# Reshaping a minibinder against a CMP/dCMP-type deaminase domain-containing protein

The target is a CMP/dCMP-type deaminase domain-containing protein.

Target sequence: MAAVIEFSRQNIRQETGGPFAAGIFEKESGRLVMLGVNRVMPLNCSSAHAEVMAISLAQQKLENFDLGAPGMPEHELVVNWRPCIMCLGALMWSGARHLTIAGSGPELEEITGFDEGFVPDDWQAQLALRSISVTDNMLTEKAVEVFYEFAKSGSHVYNARQGS

Starting binder: NDLEKAFDIQDNLFVAILELMDNLDEGDEDAKRLLENTIRIAFIATQRLQASFFGEPVDIEEYYAEVRREFGDEPATLAVLRKAAGL

This is the structural model for those sequences.
């Protein structure tokens, strides 16, 4: 988690995206498969979220659309904050078995002004029905520090259309 | 090939980041700088890997050149890159 949070900080410092980063890891070994960072504005792609990038490139690297295919280790998605509804959908189809997040509270929206959109209240239960476990509240304060750095930087908030 | 090399470099740089984090002593400013710079060069590799997904082929020599332009006066940072790249 600590390294993923520092990658989210790099997007702010390089003015290349929002304060988001993700990684796909082998759950038991902790081995990195792929990192992803937010590239929505630089790539002109509204779906270029850190989670989508990490999942997509992990699957390319492993040459398999299913991170849970027979013979694979269990994979974990590590993200600095709770995914939006789009990225929760990407996770559900990824084959990953674990999600680890620094937090899931209102801090992201309150500090940065990003609109997380509609996320069902039972989102953890929906992941559990698909055999995806959630670990929350890992290094929350460090992740929130990055949100404050983003707010001070004056960086652009990419809420599409009227969702700001 | 350059894509496979870039994946290997990212993996090796991430291991280096974790080792630097585990060994970071309070007040060691040189170690903090090396950690920050190592995160930065791994971030550049990640950006280039992500651009390849959108059709911009990885050019590993251009990656090395970008790192040398940014960190040309940082011999410890360049040493970490050389080790990660097998140079």
């Amino acid at each position: 988690m600590a390294a993923v949070i520092e990658f989210s900080r790099q997007n702010i410092r390089q003015e290349t995206g929002g304060p988001f980063a993700a990684g796909i890891f082998e759950k038991e070994s902790g081995r990195l498969v792929m990192l992803g960072v937010n590239r929505v504005m630089p790539l002109n792609c509204s779906s270029a979220h850190a989670e989508v990038m990490a999942i997509s490139l992990a699957q390319q690297k492993l040459e398999n659309f299913d991170l849970g295919a027979p013979g694979m280790p269990e994979h974990e998605l590590v993200v600095n904050w709770r995914p939006c509804i789009m990225c929760l959908g990407a996770l559900m189809w990824s084959g990953a078995r674990h999600l680890t997040i620094a937090g899931s509270g209102p801090e992201l929206e309150e500090i940065t002004g990003f609109d997380e959109g509609f996320v069902p209240d039972d989102w953890q239960a929906q992941l559990a029905l698909r055999s995806i476990s959630v670990t929350d509240n890992m290094l929350t304060e460090k992740a929130v520090e990055v949100f404050y750095e983003f707010a001070k930087s004056g960086s652009h908030v990419y809420n599409a259309r009227q969702g700001s | 090939n350059d894509l496979e090399k870039a994946f290997d470099i990212q993996d090796n740089l991430f291991v280096a980041i974790l080792e630097l984090m585990d060994n970071l002593d309070e007040g060691d400013e040189d170690a903090k700088r090396l950690l920050e710079n190592t995160i930065r060069i791994a971030f550049i590799a990640t950006q280039r890997l992500q651009a390849s997904f959108f059709g911009e082929p990885v050019d590993i020599e251009e990656y090395y050149a970008e790192v040398r332009r940014e960190f040309g006066d940082e011999p410890a940072t360049l040493a970490v890159l050389r080790k990660a790249a097998g140079l």

Every structure and outcome here comes from computational prediction, not measurement.

## Mutant 1: F53I

Binder Phe53, on helix 2, rests against target Met53, Ser56, Leu57 and Gln60. Does F53I raise binding?

It doesn't; predicted binding is flat, and the parent sequence stays. Isoleucine reaches only Leu57, suggesting that the ring's broader coverage is dispensable.

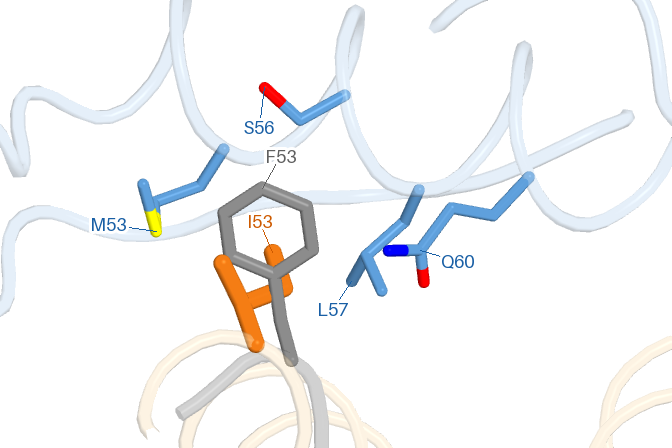
F53I, old side chain gray and new orange, beside target Met53, Ser56, Leu57 and Gln60 in blue. Dashes in these pictures mark polar contacts in a single prediction; some don't hold up in repeat predictions, and the text doesn't count them.

## Mutant 2: F14W and Q47L

Binder Phe14, on helix 1, touches target Ala3, Phe25, Leu32 and Leu35, while Gln47, on helix 2, grazes target Thr16 and Arg39. What would you anticipate from F14W with Q47L?

A predicted improvement, and both enter the parent sequence. Tryptophan adds target Val4 and Phe7, and leucine settles against Thr16 and Arg39. Either may help by burying more nonpolar surface.

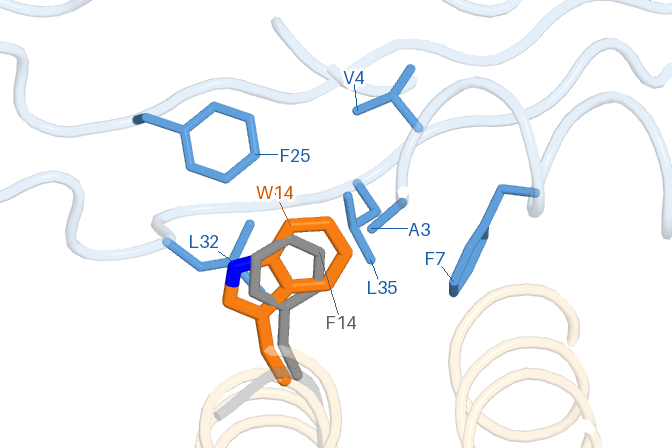
F14W among target Ala3, Val4, Phe7, Phe25, Leu32 and Leu35.

## Mutant 3: F43Y and T46W

On binder helix 2, Phe43 meets target Phe7, Gln10, Asn11, Gln14, Thr16 and Val37, and Thr46 meets target Leu35. What happens to affinity with F43Y and T46W?

Predicted affinity falls, so neither is kept. Tyrosine hydrogen-bonds to Asn11 and Thr16, and tryptophan to the Leu35 backbone. Accommodating the extra bulk may cost more than these bonds repay.

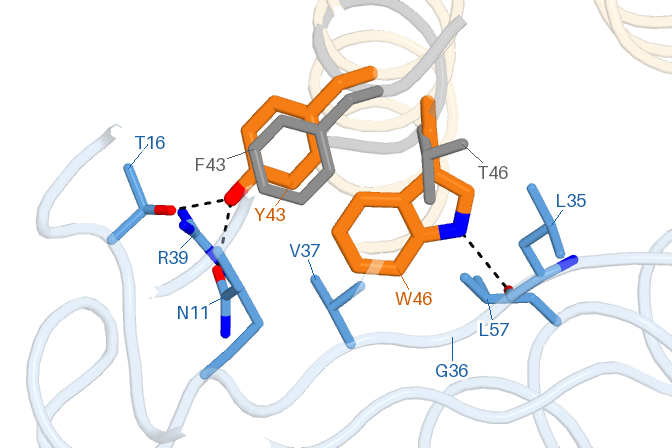
F43Y and T46W near target Asn11, Thr16, Leu35 and Val37.

## Mutant 4: D11E and Q50D

Binder Asp11 forms a salt bridge with target Lys61. Binder Gln50 hydrogen-bonds to target Val37's backbone and touches Gly36, Met53 and Leu57. Would D11E with Q50D tighten or loosen the grip?

Neither, by prediction, and the parent sequence stands. Glutamate adds a bridge to target Arg31, while the shorter aspartate loses the backbone bond. The effects could cancel, or both be small.

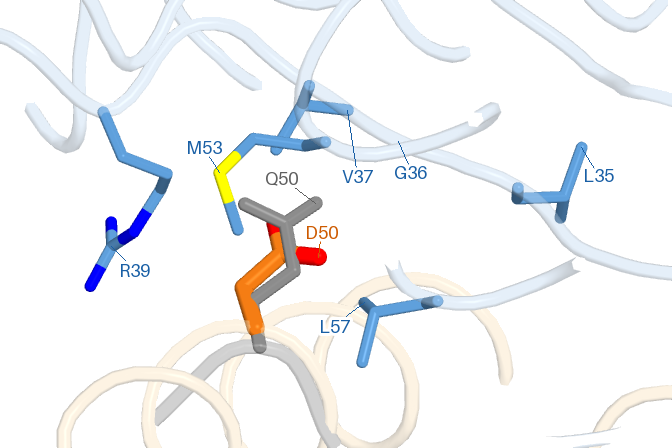
Q50D beside target Val37, Arg39, Met53 and Leu57.

## Mutant 5: L47R

Binder Leu47 lies against target Thr16 and Arg39. True or false: L47R would cost some binding?

False; modelled binding is retained, though the substitution is not adopted. Arginine leaves Thr16 and sits against the like-charged Arg39. Solvent may soften that repulsion.

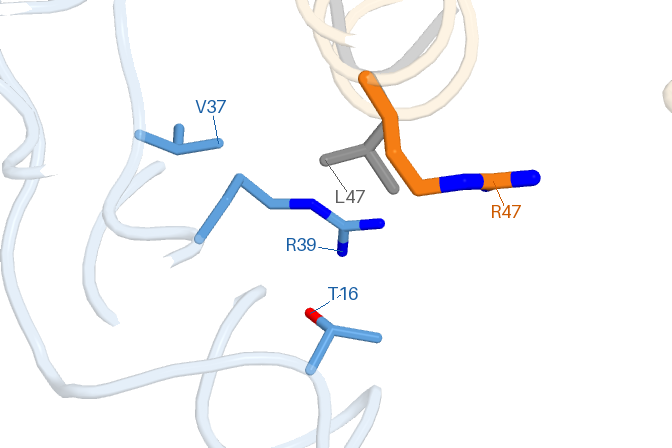
L47R near target Thr16, Val37 and Arg39.

## Mutant 6: F7E and W14F

On binder helix 1, Phe7 contacts target Met34 and Lys61, and Trp14 covers the hydrophobic patch around target Phe25. Do F7E and W14F raise binding?

They do in the prediction, and both are carried forward. Glutamate keeps both neighbours, and its charge plausibly suits Lys61, although no salt bridge appears. The restored phenylalanine gives up only target Val4. Neither substitution can be credited alone.

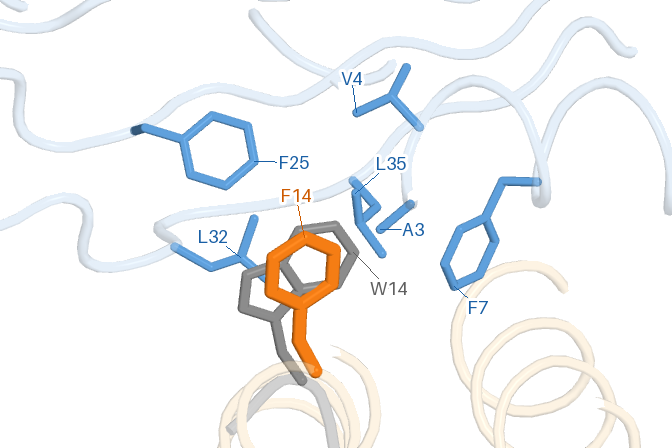
W14F among target Val4, Phe7, Phe25, Leu32 and Leu35.

## Mutant 7: F43L

Binder Phe43 now sits among target Phe7, Gln10, Asn11, Gln14 and Val37. If you tried F43L, what would you expect?

A large predicted improvement, giving a new parent sequence. Leucine keeps all those contacts except Asn11. Elsewhere, binder Gln10 gains a hydrogen bond to target Leu35's backbone, and binder Glu36 gains one to target Gln10. A smaller side chain probably lets both helices seat better.

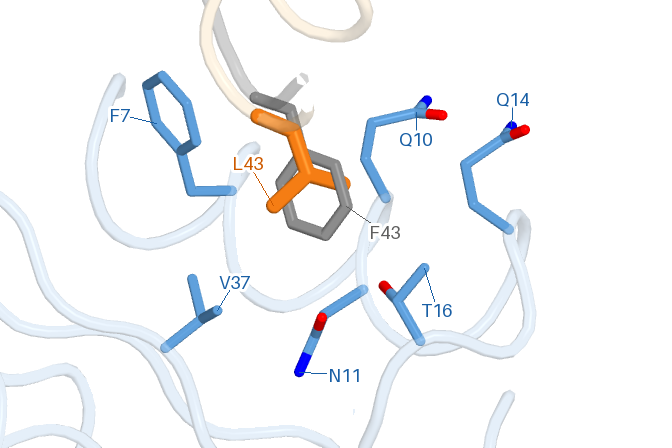
F43L among target Phe7, Gln10, Asn11, Gln14 and Val37.

## Mutant 8: Q10V and A42L

Besides making that backbone bond, binder Gln10 leans on target Leu32 and Leu35. Binder Ala42 touches target Phe7. How does affinity respond to Q10V with A42L?

Computed affinity drops, and both are discarded. Valine cannot make the bond and hardly reaches either leucine. Binder Leu42 adds contact with Leu35, but binder Phe14 and Ile17 lose target Phe7. Either substitution could be responsible.

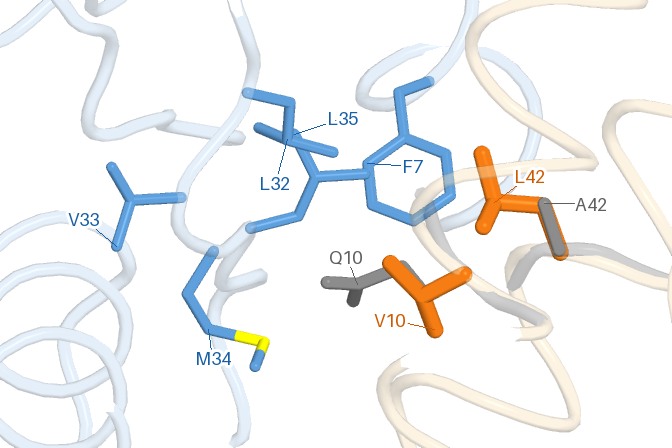
Q10V and A42L near target Phe7, Leu32 and Leu35.

## Mutant 9: A42L

With binder Ala42 back against target Phe7, would A42L alone tighten or loosen the grip?

It is predicted to loosen it, so alanine stays. Leucine touches target Phe7 and Leu35, and again binder Phe14 and Ile17 lose Phe7. The larger residue seems to crowd its neighbours off that ring.

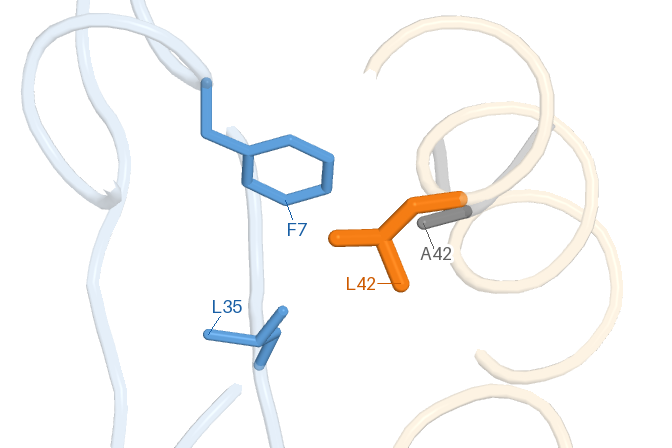
A42L beside target Phe7 and Leu35.

## Mutant 10: E7D and M21R

Binder Glu7 touches target Met34 and Lys61, while Met21, further along helix 1, covers target Ala2, Ala3 and Glu6. True or false: E7D with M21R would cost binding?

True, predicted binding weakens, and neither is kept. Aspartate bridges to Lys61 but leaves Met34, and arginine only brushes Ala2 and Glu6. Lost packing likely outweighs the new charge pair.

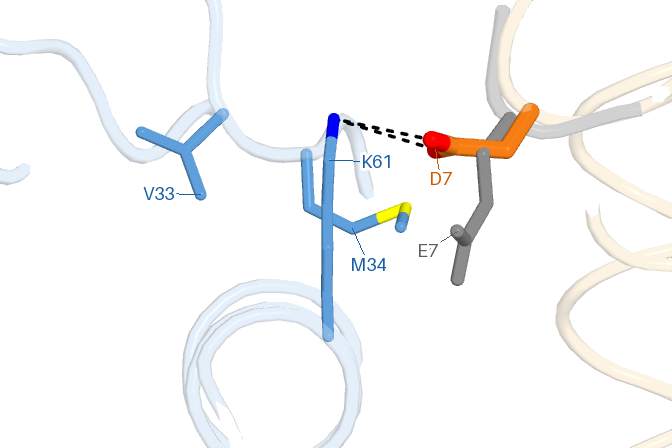
E7D near target Val33, Met34 and Lys61.

## Mutant 11: E7Y and L43H

Binder Glu7 again meets target Met34 and Lys61, and binder Leu43 meets target Phe7, Gln10, Gln14 and Val37. Do E7Y and L43H raise binding?

They don't; computed binding is about level, leaving the parent sequence unchanged. Tyrosine keeps both partners. Histidine hydrogen-bonds to target Asn11 and Thr16, perhaps offsetting the bonds that binder Gln10 and Glu36 lose.

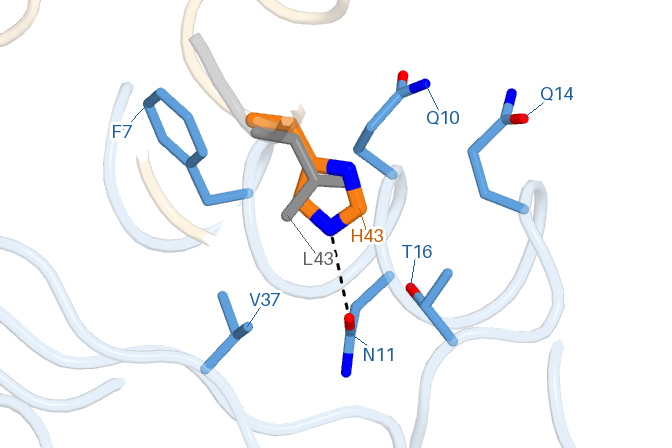
L43H among target Phe7, Asn11, Gln14 and Thr16.

## Mutant 12: L3R and D11E

Binder Leu3 has no lasting target contact, and binder Asp11 now pairs with target Arg31. What would you anticipate from L3R with D11E?

Essentially no predicted change, so neither advances. Arginine hydrogen-bonds to target Gln60, and glutamate bridges target Arg31 and Lys61. Such polar contacts may merely replace interactions with water.

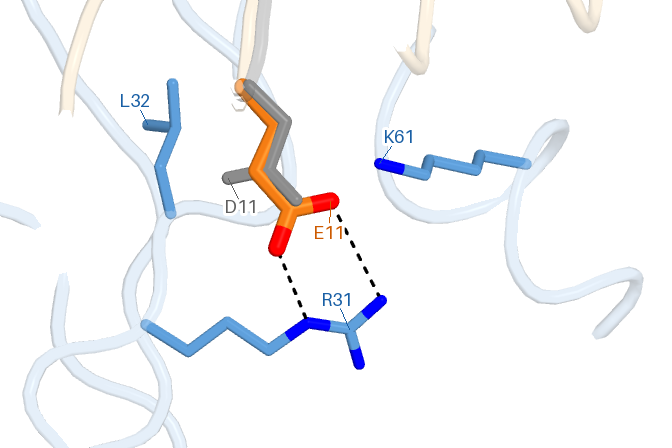
D11E beside target Arg31, Leu32 and Lys61.

## Mutant 13: F14Y and Q50W

Binder Phe14 nestles among target Ala3, Phe7, Phe25, Leu32 and Leu35, while binder Gln50 bonds to target Val37's backbone. What happens to affinity with F14Y and Q50W?

Predicted affinity falls sharply, and both are dropped. Tyrosine retains only Phe25 and Leu32. Tryptophan reaches target Arg39 and Leu43 but forfeits the backbone bond, and binder Gln10 loses its own. A hydroxyl in a greasy patch, an oversized ring, or both may unseat the binder.

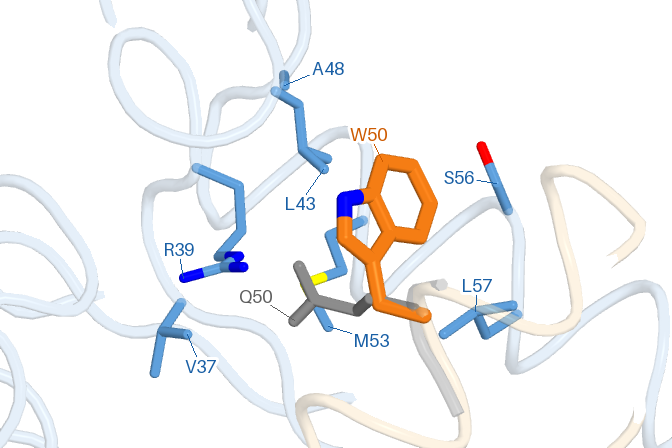
Q50W near target Val37, Arg39, Leu43, Met53 and Leu57.

## Mutant 14: L43Y and F54I

Binder Leu43 adjoins target Phe7, Gln10, Gln14 and Val37, and binder Phe54 covers target Leu43, Cys45 and Met53. Would L43Y with F54I tighten or loosen the grip?

The modelled grip loosens greatly, so the parent sequence stays. Tyrosine bonds to target Asn11 and Thr16, but binder Gln10 loses its backbone bond, and isoleucine merely skims target Leu43. Renewed bulk and lost packing could both contribute.

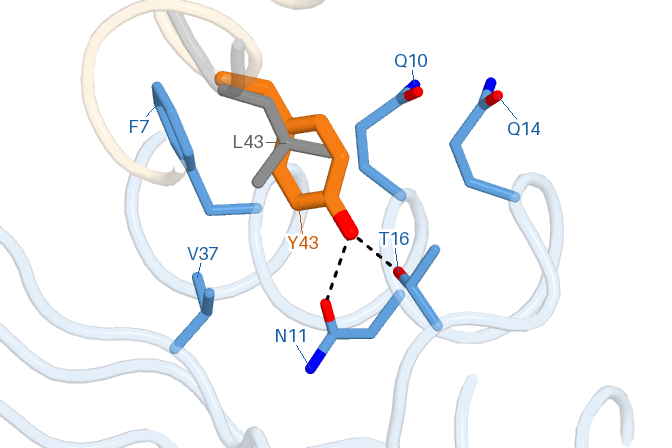
L43Y among target Phe7, Asn11, Thr16 and Val37.

## Mutant 15: Q10F and A42S

Binder Gln10 bonds to target Leu35's backbone, and binder Ala42 abuts target Phe7. True or false: Q10F with A42S would cost binding?

True, by prediction, and neither is kept. Serine still touches Phe7. Phenylalanine contacts target Phe7, Leu32 and Leu35 without the bond, while binder Phe14 and Thr46 lose their packing against Leu35, possibly through crowding.

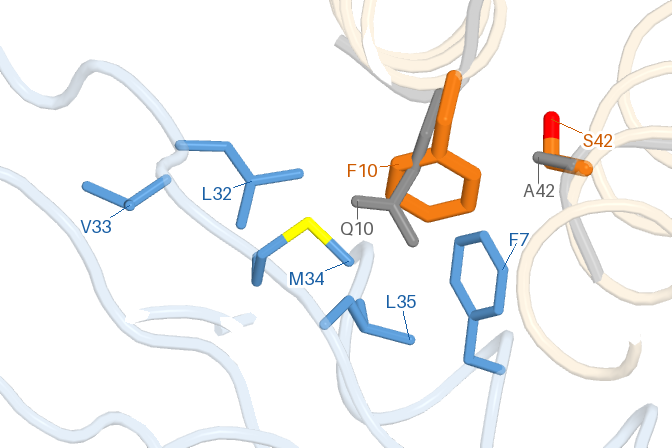
Q10F and A42S near target Phe7, Leu32 and Leu35.

## What this target wants

The best design is mutant 7, which differs from the start by F7E, F43L and Q47L and is predicted to bind far better.

Final sequence: NDLEKAEDIQDNLFVAILELMDNLDEGDEDAKRLLENTIRIALIATLRLQASFFGEPVDIEEYYAEVRREFGDEPATLAVLRKAAGL

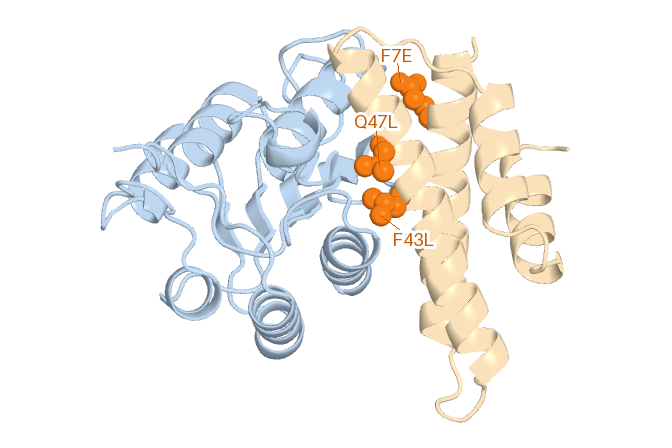
The final complex, with the target pale blue, the binder pale orange and side chains that differ from the start as orange spheres.

The predictions favor hydrophobic cover around target Phe7 and Leu35, supplied by binder Phe14, Ile17, Ile39, a small Ala42 and a compact Leu43. Single substitutions make the case clearest at positions 42 and 43. Paired substitutions suggest keeping binder Gln10 and Gln50 for their bonds to the target backbone, and binder Met21 and Phe54 for nonpolar packing on the flanks.

Binder positions 3, 11, 47 and 53 appear more tolerant, and extra salt bridges bring no evident predicted gain. The predictions disfavor bulk at 42, six-membered rings at 43, and combinations that trade backbone hydrogen bonds for larger side chains.